User: My target is from mouse Fgd5 (FYVE, RhoGEF and PH domain-containing protein 5): RALVIAQELLSSEKAYVQMLQHLSLDFHGAVLRALENVEQEGREPLAQEELRQGLRELPAICDLHQGILESLEQRLGDCGEGQPQVADIFLAREQEFEHHAAHILQFDRYLGLLAESCLLSPRLATTVREFEQSSQGGGQSMKHRMLRVVQRLFQYQVLLTDYLNNLCPDSAEYDNTQSALTLISKVTDRANES

My starting binder is a nanobody: QLQLVETGGGLVKPGGSLRLSCVVSGFTFSRLWMAWVRQAPGKELEWVSSISSGGSHTFYEDSVKGRFTISTDNAKNTLYLQMSSLKPEDTAVYYCARLSLYQRTEYEYFDHWGQGTQVTVSS

Backbone model:
Amino acid sequence: RALVIAQELLSSEKAYVQMLQHLSLDFHGAVLRALENVEQEGREPLAQEELRQGLRELPAICDLHQGILESLEQRLGDCGEGQPQVADIFLAREQEFEHHAAHILQFDRYLGLLAESCLLSPRLATTVREFEQSSQGGGQSMKHRMLRVVQRLFQYQVLLTDYLNNLCPDSAEYDNTQSALTLISKVTDRANES
Amino acid sequence: QLQLVETGGGLVKPGGSLRLSCVVSGFTFSRLWMAWVRQAPGKELEWVSSISSGGSHTFYEDSVKGRFTISTDNAKNTLYLQMSSLKPEDTAVYYCARLSLYQRTEYEYFDHWGQGTQVTVSS
């Protein structure tokens, strides 16, 4: 029961990391290269540094979640007959979660800045359009894909609550899961302040 | 028995307004993200808007931003979509949907859907 929920956390993290890899490796890199070309053309860079800075959060978020995925794979691969111990994986990354929460909810703003920059640069607009048309995502918009970055933190809150409810209250994993849930709830509460 | 029931669709002239409602039963409404998704005749499903658990954050597809407003009433377990400045291209069946907790592929995003309500924008 707790093991089943831990395995759902693992499989959903795999799917999420695959999505992050598409955004971090393909889209982000293409946009940054196109922004360099805009600067060489001597255009006004008013929002470009803010956009560039916001886009750098994607690789960092991808690295965070790749680490979580690798740890989940190791713990659940080693678990055997199944006493899962996964809560400390989140506790070990408290500062990373808190840092990224402040920036994740800005993705809608960053996409707006990108759209404005596309109006000023036909080359940037072409780069973005080519990436969106090459996507294999089956009709999901780029904004919707980036929204999934925000949604994952809230999914953790629900998954960890379900996990906690299936642990023995006397266990160390119960205590660790309470602490992890407190961490994630704190992060999602800060995200709600914006 | 999870149920999502949409109402509020209809025929409206361009520039008009409609409010869609989705009544949710069978689970704790405030825990999960909800969305509106639409399908125009002969087209693929298109995400329109999402709202976070508790209602604090809203997200919109670019083509509807500034015209549509998503909201919730947690006491009534109801999701709303207020549509204004409607255009003929907004004609579609509108579905409310629940975000999947147990996503196993990058494409399996919504796990429950309503039956949809028709919105038709024409002169």

Where is the site?

Model: It is a mostly helical surface, including target residues E8 to H22, F107, D108, K143 to D162 and N192, beside the loop from S135 to S141. Numbering runs sequentially along each chain, with no antibody scheme. All structures and outcomes here are computed predictions about the interface, not measurements.

User: Can I order the nanobody with H57F+F110L without worrying about losing binding?

Model: Yes, predicted binding holds about steady. Position 57 is in CDR2 and 110 in CDR3. Neither this variant nor the start can be placed reliably on the target, so contacts explain nothing here. The start remains the current lead.

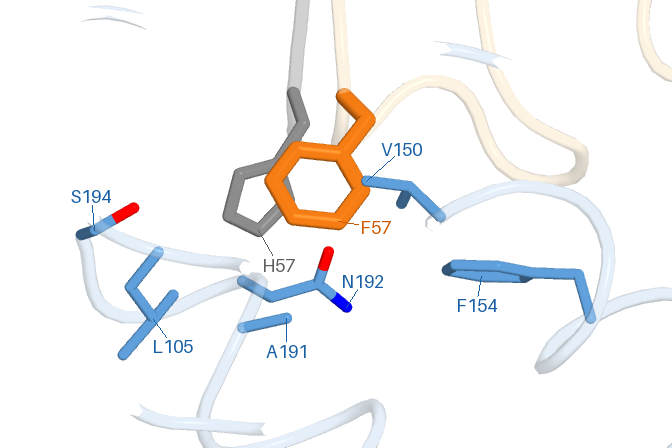
H57F, with the old side chain in gray, the new one in orange, and target residues including F154, A191 and N192 in blue. In every panel, a dashed line is a polar contact in that particular model; the text goes by what most predictions agree on, which may be fewer bonds.

User: Classify the effect of F59Q+R104S on affinity: enhancing, neutral or detrimental?

Model: Detrimental, by prediction. CDR2 gives up an aromatic ring and CDR3 a positive charge. Either could matter, but there is still no dependable pose to show which.

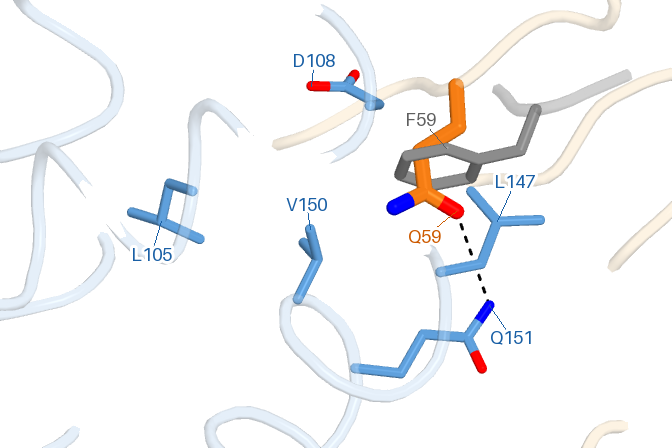
F59Q with target residues D108, L147 and V150.

User: Is L32Y+F59Y predicted to strengthen or weaken binding?

Model: Predicted to strengthen it, and this becomes the current lead. The nanobody now has a credible pose, with its Y59 against target L147, a suitable nonpolar partner for a ring. Y32 in CDR1 makes no consistent contact, but the trial cannot divide the credit between the substitutions.

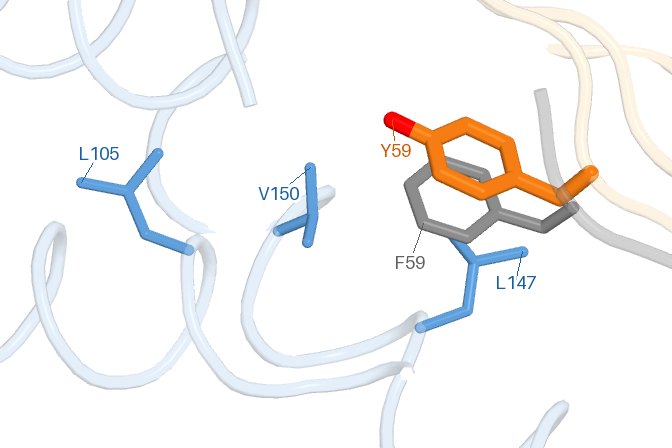
F59Y with target residues L105, L147 and V150.

User: S53A+Q103H would impair recognition of the target. True?

Model: True, recognition is expected to suffer. In the current lead, S53 in CDR2 has no lasting contact, while Q103 in CDR3 only grazes target S11, S12, A15 and R148. The variant's placement becomes uncertain, which those faint contacts do not explain.

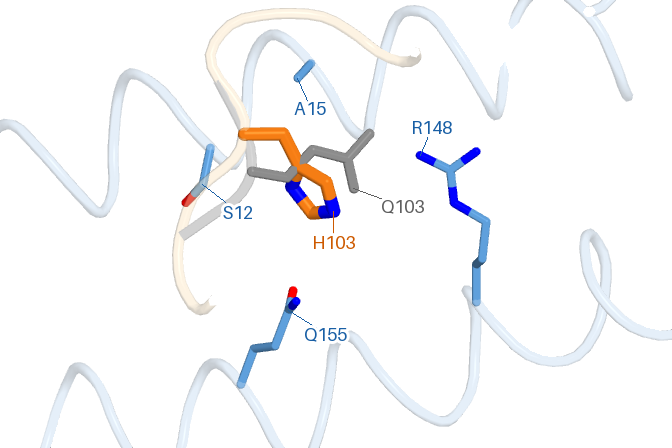
Q103H with target residues S12, A15, R148 and Q155.

User: Can I order Y32L+E106D and expect to keep binding?

Model: No, predicted binding drops sharply, and no reliable pose remains. In the current lead, CDR3's E106 rests against target Q18 and M19 and hydrogen-bonds to H22 and the M19 backbone. Aspartate keeps the charge but may be too short to reach. Losing the binder's Y32 could also contribute.

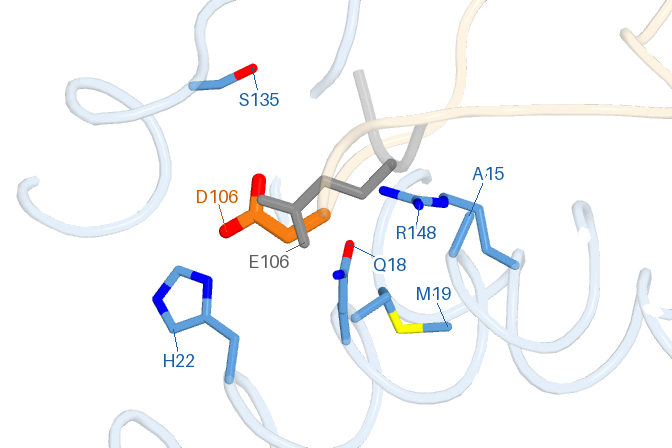
E106D with target residues Q18, M19 and H22.

User: How would you classify S50G alone?

Model: Strongly detrimental in the prediction. S50 in CDR2 merely brushes target L147, yet the glycine variant has no settled pose. So light a contact hardly accounts for that. Perhaps serine supports the nanobody's local structure, which flexible glycine would loosen.

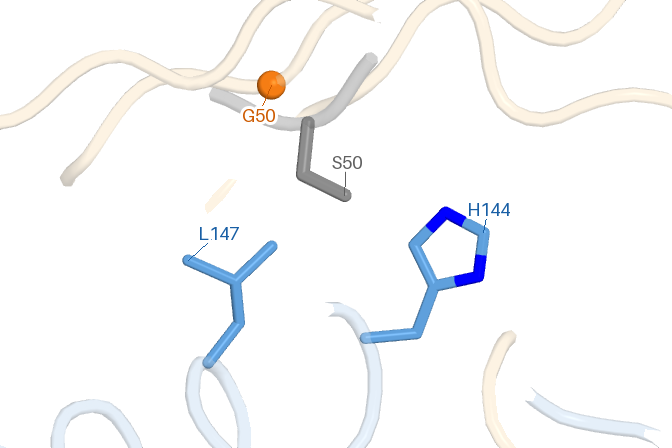
S50G with target residues H144 and L147.

User: Does Y32L+Y59N strengthen or weaken binding?

Model: It is predicted to weaken it greatly, leaving the pose unresolved. Small, polar asparagine probably cannot replace the binder's Y59 ring against target L147. However, Y32L is shared with another large loss, so position 59 cannot take all the blame.

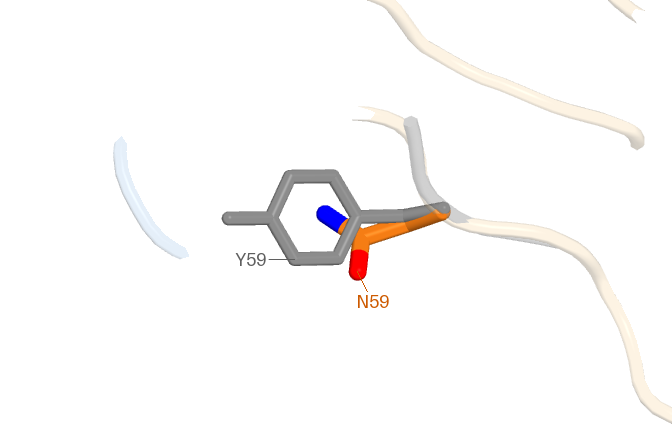
Y59N, with the old binder laid onto the new pose and no target residue near enough to draw.

User: S53P+L101V would impair recognition. True?

Model: Not true; predicted recognition improves, and both substitutions join the current lead. The binder's P53 meets target F154, where serine had no steady partner. In CDR3, V101 touches target V158 and L159, whereas leucine reached only V158. Proline's ring and the compact valine plausibly fit this hydrophobic patch better, though neither is tested alone.

Elsewhere, binder Y32 now meets target V158, and binder S56 and H57 hydrogen-bond to target N192 and the A191 backbone, respectively. A salt bridge from binder R31 to target D162 is lost.

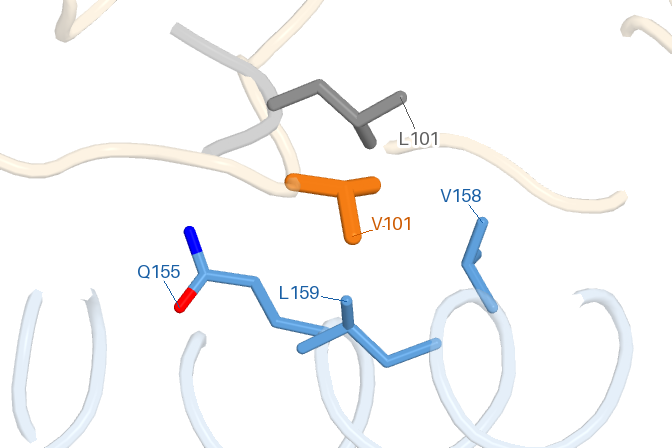
L101V with target residues Q155, V158 and L159.

User: Can I order S50N+V101L without risking binding?

Model: No, binding is expected to fall steeply, and the pose becomes unreliable. The binder gives up V101's fit against target V158 and L159, and S50's light touch on target L147 and Q151. An earlier lead holds its pose with L101, and S50G alone is damaging, so I suspect position 50, though this pair cannot prove it.

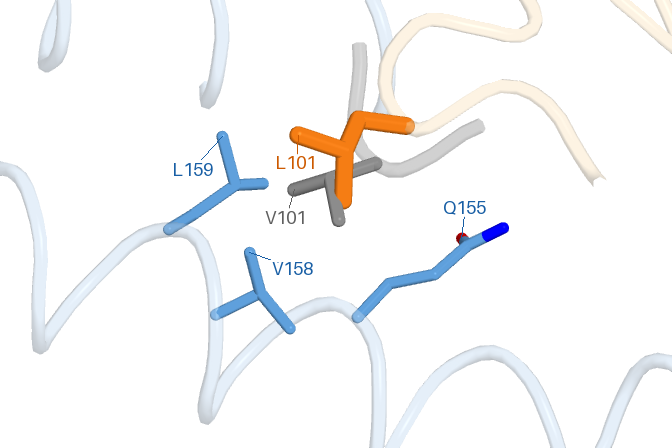
V101L with target residues Q155, V158 and L159.

User: Is W33A+L99M enhancing, neutral or detrimental?

Model: Highly detrimental, as modelled, with no trustworthy pose. In the current lead, CDR1's W33 lies across target L147, V150, Q151 and F154, and CDR3's L99 against target Q151 and Q155. Alanine cannot cover tryptophan's broad surface, making it the likelier cause, although the milder change to methionine may contribute.

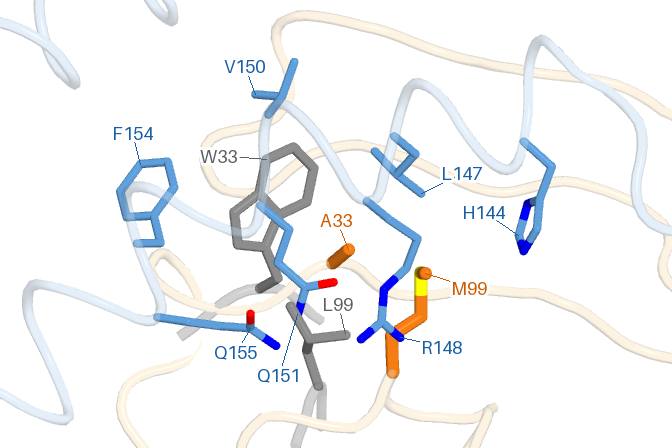
W33A+L99M with target residues L147, V150, Q151, F154 and Q155.

User: Is L99E+Q103M predicted to strengthen or weaken binding?

Model: Predicted to strengthen it greatly, making this the current lead. Where the binder's L99 leaned on polar glutamines, E99 forms a salt bridge with target R148 and hydrogen-bonds to target H144 and Q151. The binder's M103 replaces glutamine's glancing contacts by nestling against target A15 and Y16, while its backbone hydrogen-bonds to target S12.

Binder S100 also gains hydrogen bonds to target R148, and binder V101 reaches target Q155, though binder W33 loses target V150. Both substitutions seem to match their surroundings better: an acid beside arginine, and a nonpolar chain beside alanine and a ring.

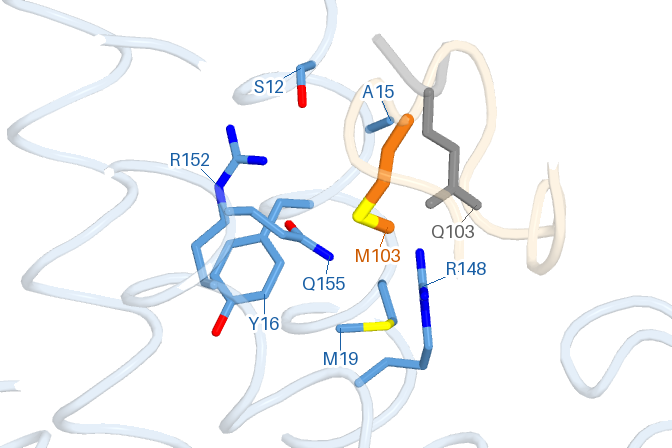
Q103M with target residues S12, A15 and Y16.

User: E99D+S100W would impair recognition. True?

Model: True, and the predicted loss is large. The binder's shorter D99 keeps target R148 and Q151 but loses H144. Its W100 retains a backbone hydrogen bond to target Q155 but loses serine's bonds to R148. Binder Y32, W33 and P53 also lose packing, suggesting that the interface shifts, perhaps to accommodate tryptophan. New contacts, including a salt bridge from binder R31 to target E8, do not appear to compensate.

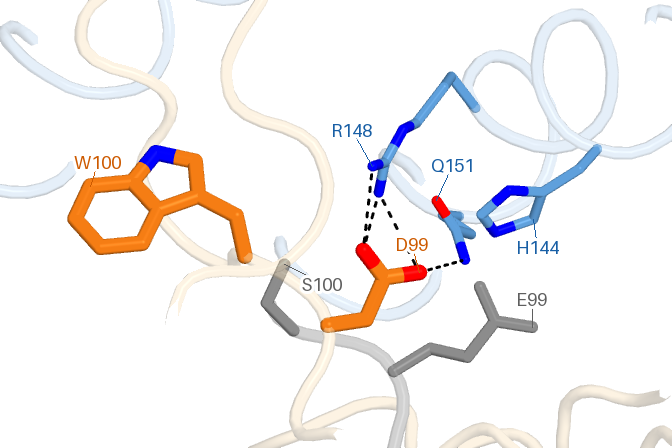
E99D+S100W with target residues H144, R148 and Q151.

User: Can I order Y59H+F110T without losing binding?

Model: No, binding is predicted to drop. The binder's Y59 now lies against target F107, D108 and L147. Histidine loses F107, though it gains target L111 and a hydrogen bond to D108. Threonine gives up binder F110's contact with target H144, and binder E99 and S100 lose their bonds to target R148. That disrupted network may outweigh the new contacts.

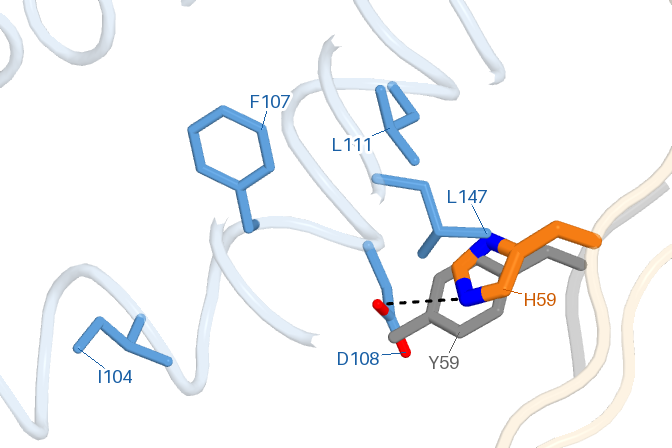
Y59H with target residues F107, D108, L111 and L147.

User: How would you classify S52Y+Y59W?

Model: Neutral for predicted affinity, so the current lead stays. In CDR2, Y52 trades serine's hydrogen bond to target N192 for packing against target F154 and N192. The binder's W59 keeps tyrosine's partners and adds target K143, M146 and V150. Meanwhile, binder P53 loses target F154, and binder S56 and M103 lose hydrogen bonds. The gains and losses seem to cancel.

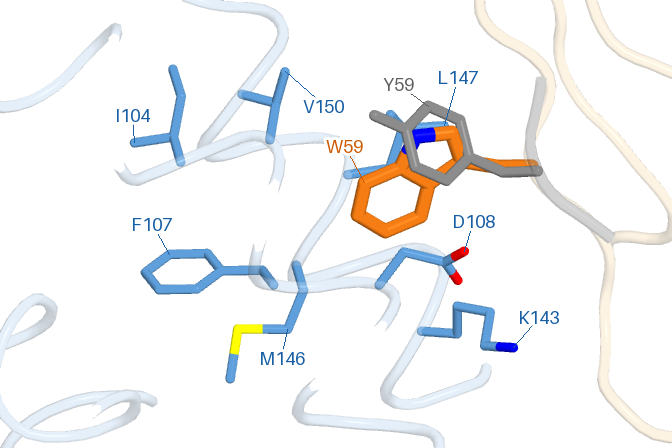
Y59W with target residues F107, D108, K143, M146, L147 and V150.

User: Which variant ranks highest overall?

Model: The one carrying L32Y+S53P+F59Y+L99E+L101V+Q103M, whose interface is confidently modelled and whose predicted binding is far better than the start's.

Its sequence is: QLQLVETGGGLVKPGGSLRLSCVVSGFTFSRYWMAWVRQAPGKELEWVSSISPGGSHTYYEDSVKGRFTISTDNAKNTLYLQMSSLKPEDTAVYYCARESVYMRTEYEYFDHWGQGTQVTVSS

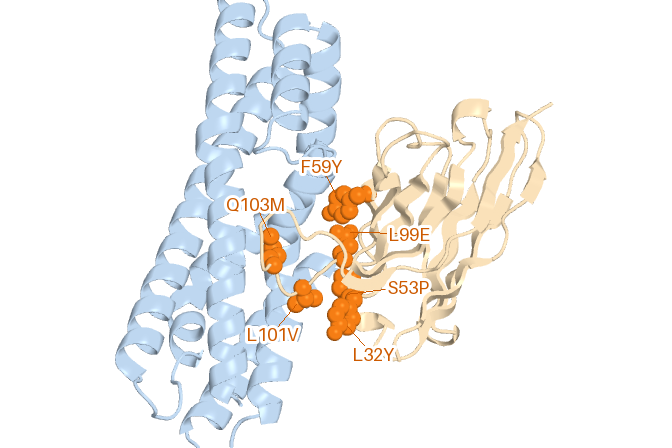
The whole final complex, with the target in pale blue, the binder in pale orange, and side chains that differ from the start as orange spheres.

User: What does this target want from a binder?

Model: The predictions favor polar partners for target H144, R148 and Q151, supplied by the binder's glutamate at 99 and small serine at 100. Around them, they favor nonpolar packing: binder W33 and P53 on target F154, binder Y32 and V101 on target V158, and binder M103 on target A15 and Y16. At binder position 59, they favor a large aromatic such as tyrosine against target L147, and at 106, a glutamate that reaches target H22.

They argue against replacing the binder's S50, shortening its E99 or E106, stripping the rings from 32, 33 or 59, or crowding position 100. Extra bulk at 52 and 59 together brings no predicted gain. Only S50G is tested alone, so the other preferences are inferred from paired substitutions and modelled contacts.